# Side-chain swaps in a nanobody designed against PqqD

Target, coenzyme PQQ synthesis protein D (PqqD) from Actinokineospora: MSVSLRAEVSMATSALGAVLLDERTGKYWQLNRSGKQVLETLLAGGTLPDVVAAVTSVYRADPDTVAADAEDLVAHLLSSGLITR

Starting nanobody: EVQLVESGGGLVQPGGSLRLSCAASGVTSSDYVMGWFRQAPGKGREFVATHETEGSTYRTNYADSVKGRFTISRDNAGNSVYLQMNSLRAEDTAVYYCLFYPLGGITRWLSPIYWGQGTQVTVSS

Co-folded model of the target and the binder:
Amino acid sequence: MSVSLRAEVSMATSALGAVLLDERTGKYWQLNRSGKQVLETLLAGGTLPDVVAAVTSVYRADPDTVAADAEDLVAHLLSSGLITR
Amino acid sequence: EVQLVESGGGLVQPGGSLRLSCAASGVTSSDYVMGWFRQAPGKGREFVATHETEGSTYRTNYADSVKGRFTISRDNAGNSVYLQMNSLRAEDTAVYYCLFYPLGGITRWLSPIYWGQGTQVTVSS
């Protein structure tokens, strides 16, 4: 799965995960710690199995649930205009 | 729509104290984060403290620069948070913004942040 941040979007690390700033809209978005891990894995060129492995190595979670929720996060990031494929 | 009202900012000498308040209205979630970021002139918004509410439990986090000096707390009955700021220093001078975002399952990994209009804190001798 190949994704990238839109050019107008920046990401800053915080104690809570990451904050995404969309310079076009001026909106700030909070990405929690697990969501940050998912997004960083995908931005590095990772696959869905890589995402599941990364999340489950830190959190006790069902891998099938993690996979479904990661797909939902990607869809949400796309619809919010924060990433591109 | 969530609305946030901040108060309590002002001018204070180094070593002094201030208490910031933030009341949230329009909250429909029982699980959420409220907290404070700050913005010094010419800088981006910087994390200060958060209060994460999840059911009857909660978790607090602090930036290293404020640990031991600032305390975040919440109103037991309402959707208000407070930031008690002690031992203030010149570098604490900033506009302090209250924030809110709902918590949820993994699909809430991404939430828009709701911000107040900010309250100025100035620490000056």

The site on PqqD combined strand residues (S14, V19, L20 and K27 to L31), neighbouring loop residues (A15, L16, N32 and L82) and helical surfaces (R33 to V38 and D69 to S80). Numbering runs sequentially along each chain and follows no antibody scheme. Every swap was made in the nanobody, and each mutant was built on the running best and compared with it. All structures and effects on binding were computational predictions, and none was measured.

## 1. S111D

In the starting design, CDR3 residue S111 formed a backbone-to-backbone hydrogen bond with target Q30. Predicted binding was weaker with aspartate, and the swap was dropped. The mutant could not be placed reliably on the target. Since the original bond did not involve the side chain, the cost may have come from bringing a negative charge close to the paired backbones.

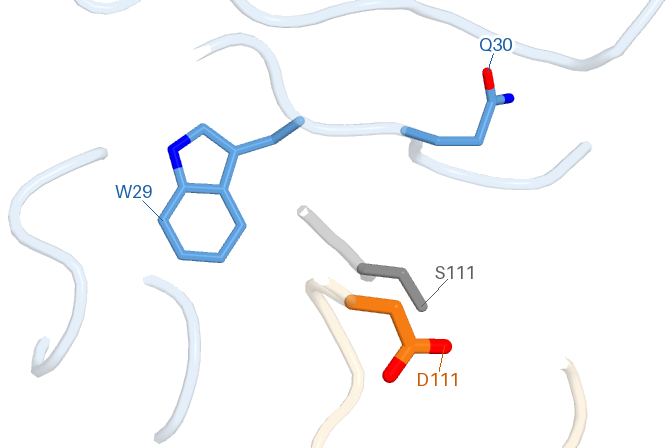
S111D beside target W29 and Q30, with the old side chain gray, the new one orange and target residues blue. These views use one predicted model apiece and draw its polar contacts as dashes; the text counts only contacts that most of the models share.

## 2. Y101I/T107R/I113K

Within CDR3, Y101 rested against target Q30 and T107 against target D72. I113 lay across target V19, Y28, W29 and Q30, with a backbone hydrogen bond to Y28. Together the swaps weakened predicted binding. No dependable pose emerged. Lysine seems a poor match for the largely nonpolar surface under position 113, but the three effects could not be separated.

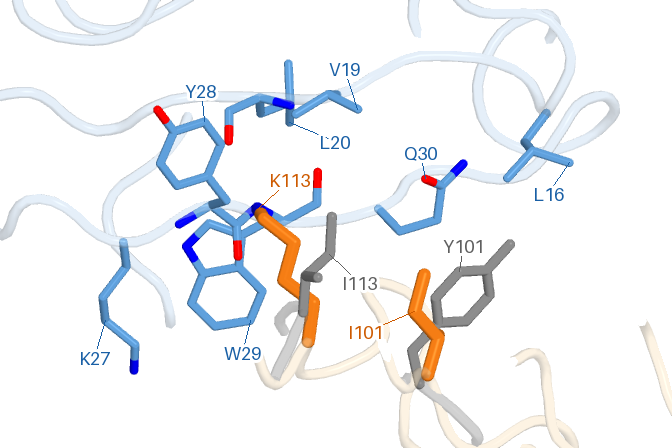
I113K and Y101I with target L16, V19, Y28, W29 and Q30.

## 3. L110N

L110, in CDR3, sat among target W29, L31, L73 and L77. The asparagine mutant had weaker predicted binding, and its position on the target was uncertain. These target residues form a hydrophobic pocket between strand and helix, where an amide would probably give up water without finding hydrogen-bond partners.

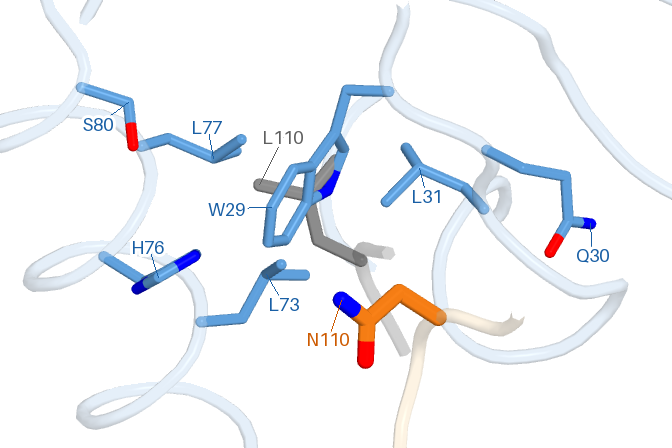
L110N among target W29, L31, L73, H76 and L77.

## 4. P112E

CDR3 residue P112 touched target W29. With glutamate, predicted binding was much stronger, and this mutant became the running best. E112 kept the W29 contact and also reached target K27, forming a salt bridge, while nanobody W109 gained packing against target S34. Charge pairing was a likely contributor, and removing proline may also have let the backbone lie more comfortably along the target strand.

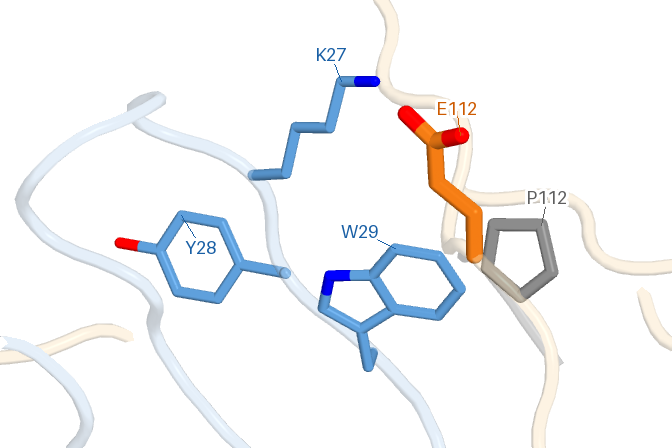
P112E next to target K27, Y28 and W29.

## 5. R59L

R59, in CDR2, lay near target R33, placing like charges close together. Leucine gave weaker predicted binding and was not kept. L59 made no consistent contact with the target. Nanobody W109 gained packing on target N32, but L110 lost target H76 and L82. Any relief of repulsion was apparently outweighed, perhaps by a small shift in how CDR3 was seated.

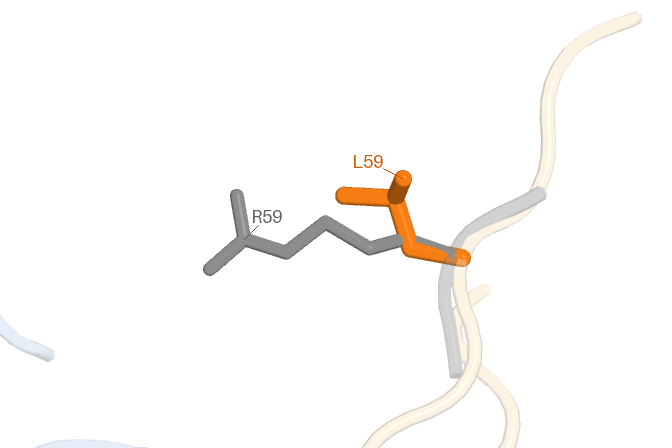
R59L, with no target residue near enough to be shown.

## 6. T50Y/L110K/I113T

T50 in CDR2 contacted target L16. L110 now touched target W29, L31, H76, L77 and L82, and I113 still covered V19 and Y28 to Q30. Predicted binding was far weaker for the triple mutant, which had no reliable pose. Burying lysine in the pocket was a plausible cause, consistent with L110N, although the bulkier tyrosine or the smaller, more polar threonine could also have contributed.

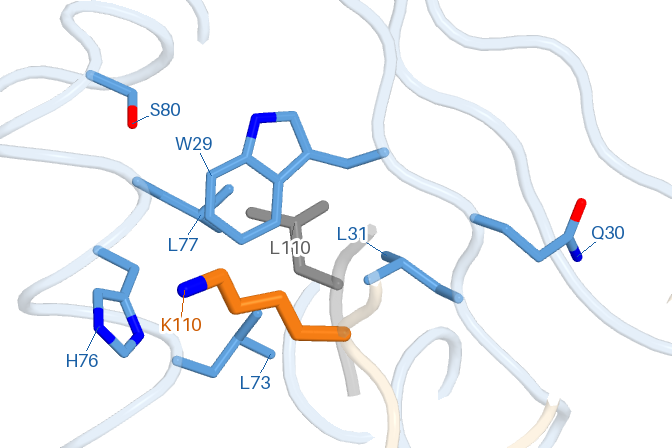
L110K among target W29, L31, L73, H76 and L77.

## 7. P102S/I106P/I113L

Of these CDR3 residues, P102 had no persistent target contact, I106 hydrogen-bonded through its backbone to target H76, and I113 lay along the target strand. The combination strengthened predicted binding, and all three swaps were carried forward.

S102 made no lasting contact either, P106 packed against H76, and L113 preserved the isoleucine's contacts. Nanobody T107 gained packing on target H76, and W109 on target N32. In exchange, framework R45 lost target Y28, and CDR3 R108 lost a backbone hydrogen bond to target N32 and a salt bridge to target D69. Relocating a proline may have shaped the loop to suit the helix, but no single swap could be credited.

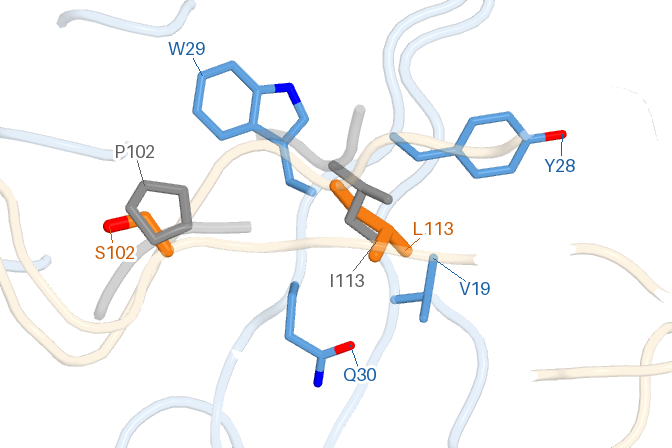
I113L and P102S, shown with target V19, Y28, W29 and Q30.

## 8. R108K/S111Y/E112P

R108 only grazed target N32, S111 paired with the backbone of target Q30, and E112 lay against target K27 and W29. This mutant was predicted to bind more weakly. K108 formed a salt bridge with target D69 and Y111 kept the backbone bond, but P112 touched only W29, and nanobody P106 lost target H76. The return to proline may have been responsible, given the fourth mutant, although it was not isolated here.

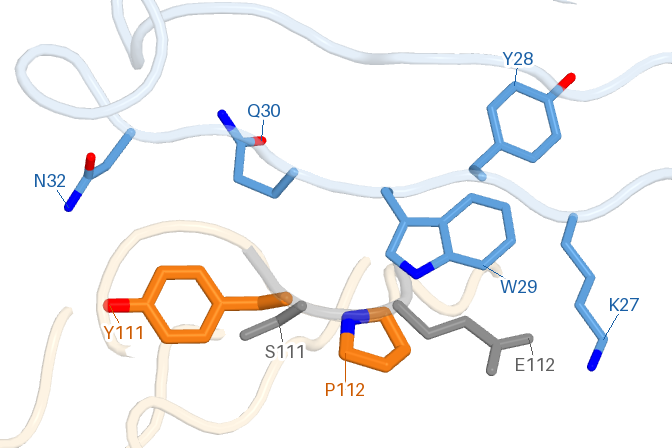
S111Y and E112P along target K27 to Q30 and N32.

## 9. Y101E

The CDR3 tyrosine at 101 packed against target Q30. Glutamate made predicted binding much weaker and left the pose unresolved. A flexible, charged side chain probably could not replace the broad face of the ring.

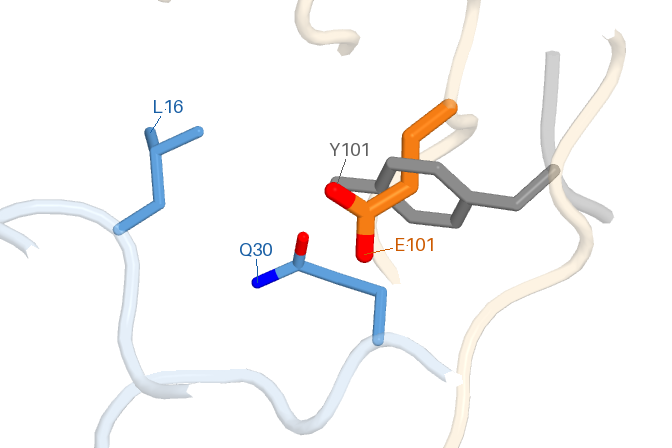
Y101E near target L16 and Q30.

## 10. Y101K

Lysine was next substituted for the tyrosine lying on target Q30. Predicted binding was much weaker. K101 hydrogen-bonded to Q30, and nanobody E112 regained its salt bridge to target K27. However, nanobody F47, T50 and L113 lost their packing on target A15, L16 and V19, respectively. The polar gains apparently did not repay this loss of nonpolar contact.

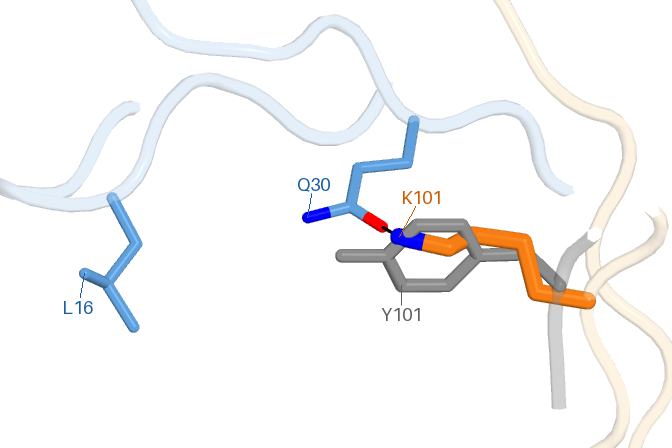
Y101K with target L16 and Q30.

## 11. S111N

S111 met target Q30 through its backbone. Asparagine left predicted binding essentially unchanged, so the running best kept serine. The backbone bond survived, and nanobody L110 added packing on target L73 and a backbone hydrogen bond to target H76, without net benefit. The contrast with the similarly sized aspartate suggested that charge mattered more than size, although S111D was made in an earlier design.

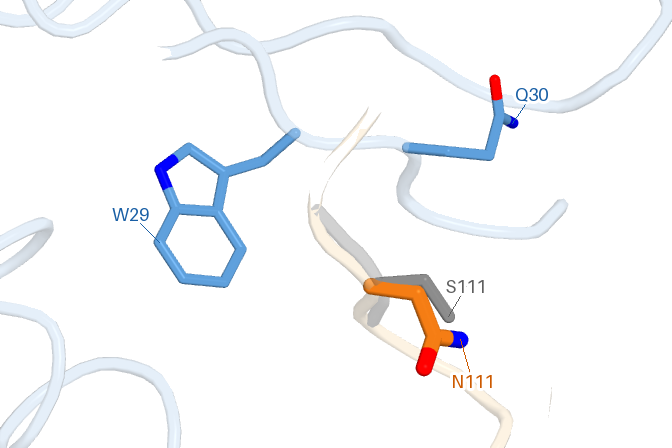
S111N beside target W29 and Q30.

## 12. Y101Q

This swap put a neutral amide in place of the ring that contacted target Q30. The result was far weaker predicted binding, with no trustworthy pose. Charge alone was therefore unlikely to explain the glutamate and lysine results.

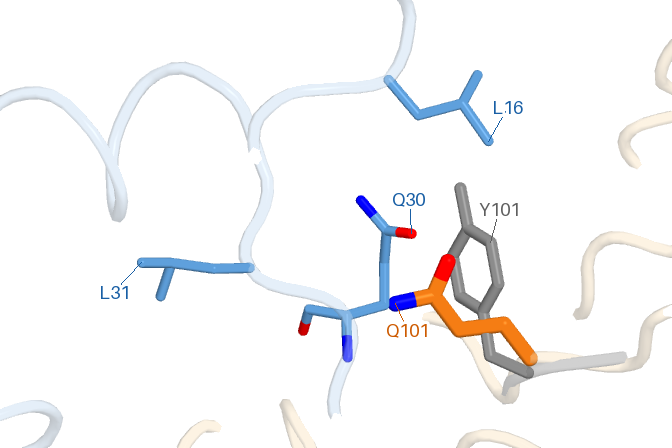
Y101Q near target L16, Q30 and L31.

## 13. T107S/S111G/E112W

T107 packed against target L73 and H76, S111 bonded to the backbone of target Q30, and E112 touched target K27 and W29. Predicted binding became much weaker, and the complex could not be modelled with confidence. Serine removed a methyl group, glycine probably loosened the paired backbone, and tryptophan eliminated the charge facing K27. Any of these could have contributed.

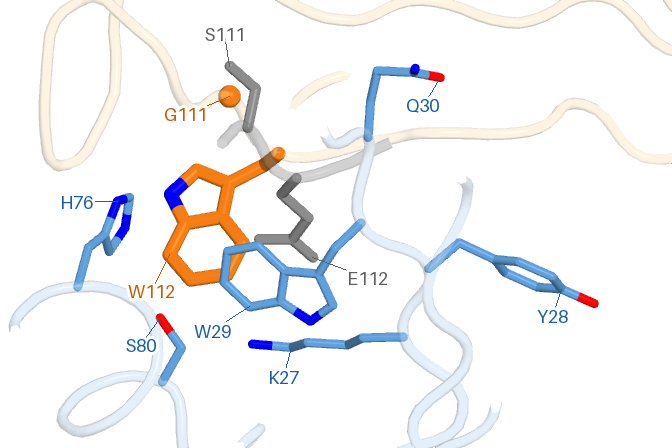
E112W and S111G with target K27 to Q30, H76 and S80.

## 14. Y101N

Here the tyrosine against target Q30 was shortened to asparagine. This mutant was predicted to bind far more weakly and found no settled placement. Like glutamine, asparagine presumably offered too little surface to stand in for the ring.

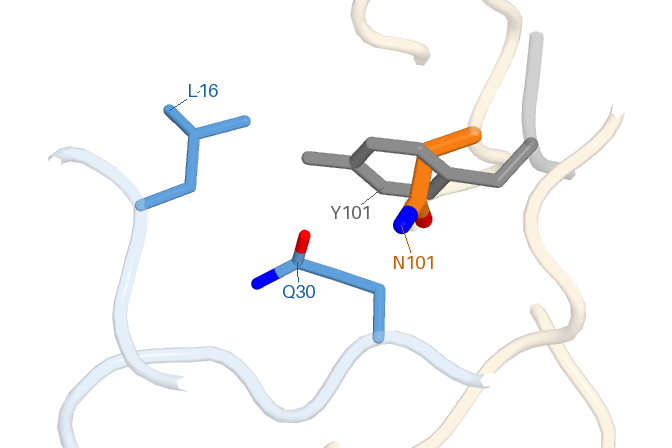
Y101N alongside target L16 and Q30.

## 15. Y101L

Leucine, an aliphatic residue, replaced the tyrosine packed on target Q30. Much weaker predicted binding followed, and the pose was uncertain. Hydrophobicity alone seemed insufficient, which pointed to the size or flatness of the ring.

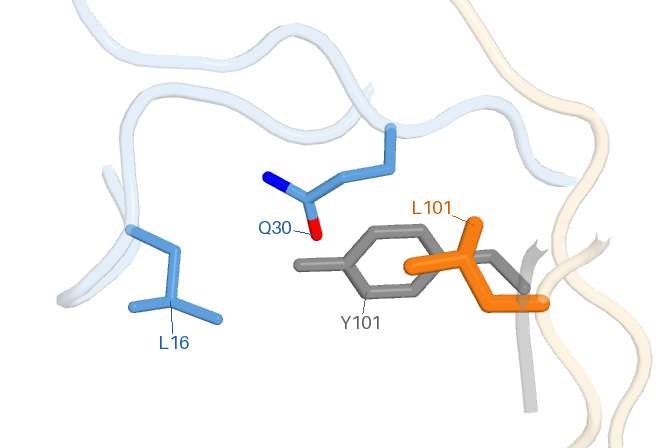
Y101L near target L16 and Q30.

## 16. Y101F

Phenylalanine removed only the hydroxyl from the side chain resting on target Q30. Predicted binding was weaker, though by less than for the other single swaps here, and tyrosine stayed. F101 packed against target Q30 and L16, while nanobody P106 lost target H76. The ring thus appeared to supply much of what this position needed. The contacts did not explain the hydroxyl's advantage.

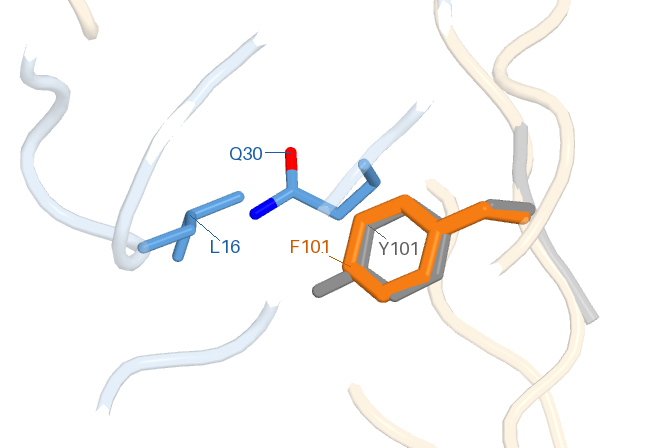
Y101F with target L16 and Q30.

## 17. E54D

E54, in CDR2, had no sustained contact with the target. Shortening it to aspartate gave stronger predicted binding, and the mutant became the running best. D54 did not engage the target either, but nanobody T107 gained packing on target D72 and a hydrogen bond to target H76. The effect was presumably indirect, and its route was unclear.

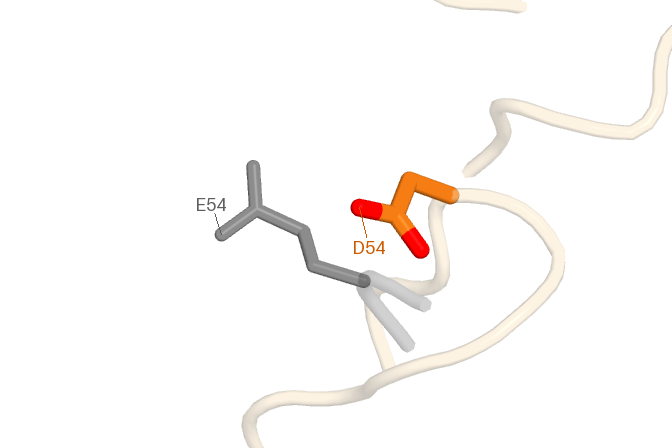
E54D, with no target residue close enough to appear.

## 18. T107L/E112R/L113D

T107 touched target D72 and hydrogen-bonded to H76, E112 lay on target K27 and W29, and L113 covered target V19 and Y28 to Q30. Predicted binding was far weaker with these swaps, and no credible pose remained. Leucine offered no hydroxyl for H76, arginine would face the like charge of K27, and aspartate would sit on a largely nonpolar patch. Each was a plausible liability, but none was tested alone.

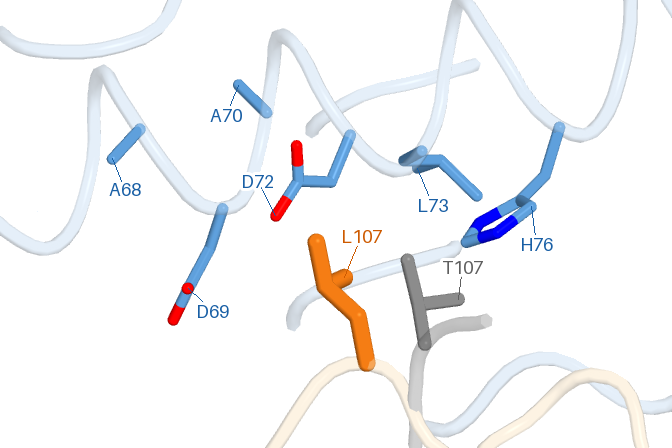
T107L beside target D69, D72, L73 and H76.

## The final design and what the target favored

The best design overall was the seventeenth mutant, E54D/P102S/I106P/P112E/I113L relative to the start. Its predicted binding was much stronger than that of the starting nanobody, and its interface was modelled with confidence.

Final nanobody: EVQLVESGGGLVQPGGSLRLSCAASGVTSSDYVMGWFRQAPGKGREFVATHETDGSTYRTNYADSVKGRFTISRDNAGNSVYLQMNSLRAEDTAVYYCLFYSLGGPTRWLSELYWGQGTQVTVSS

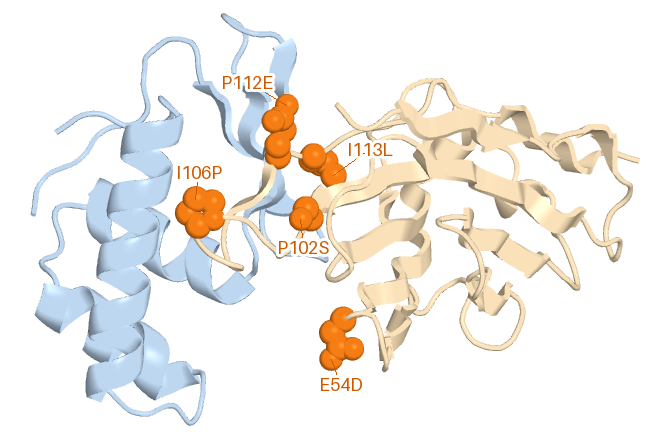
The whole final complex, with the target pale blue, the nanobody pale orange and side chains that differ from the start as orange spheres.

The predictions favored a CDR3 that paired with the target strand, through backbone hydrogen bonds from nanobody W109, S111 and L113 to target N32, Q30 and Y28. W109, which was never varied, also nestled among target S34, G35, V38, D69 and L73. Nanobody P106 and T107 met the helix at target H76 and D72. Outside CDR3, nanobody F37, F47 and T50 covered target S14 to L16, and W115 lay on target Y28.

The preferred side chains were leucine at 110 for the hydrophobic pocket, leucine or isoleucine at 113 over target V19, and glutamate at 112 beside target K27 and W29, although its salt bridge was not present in every model. Position 101 called for an aromatic ring against target Q30, preferably tyrosine, while 111 accepted neutral serine or asparagine. The predictions argued against non-aromatic residues at 101, a polar residue at 110, aspartate at 111, proline at 112 and leucine in place of R59. Charged or polar residues at 113 also appeared unfavorable, but were tried only in combination with other swaps.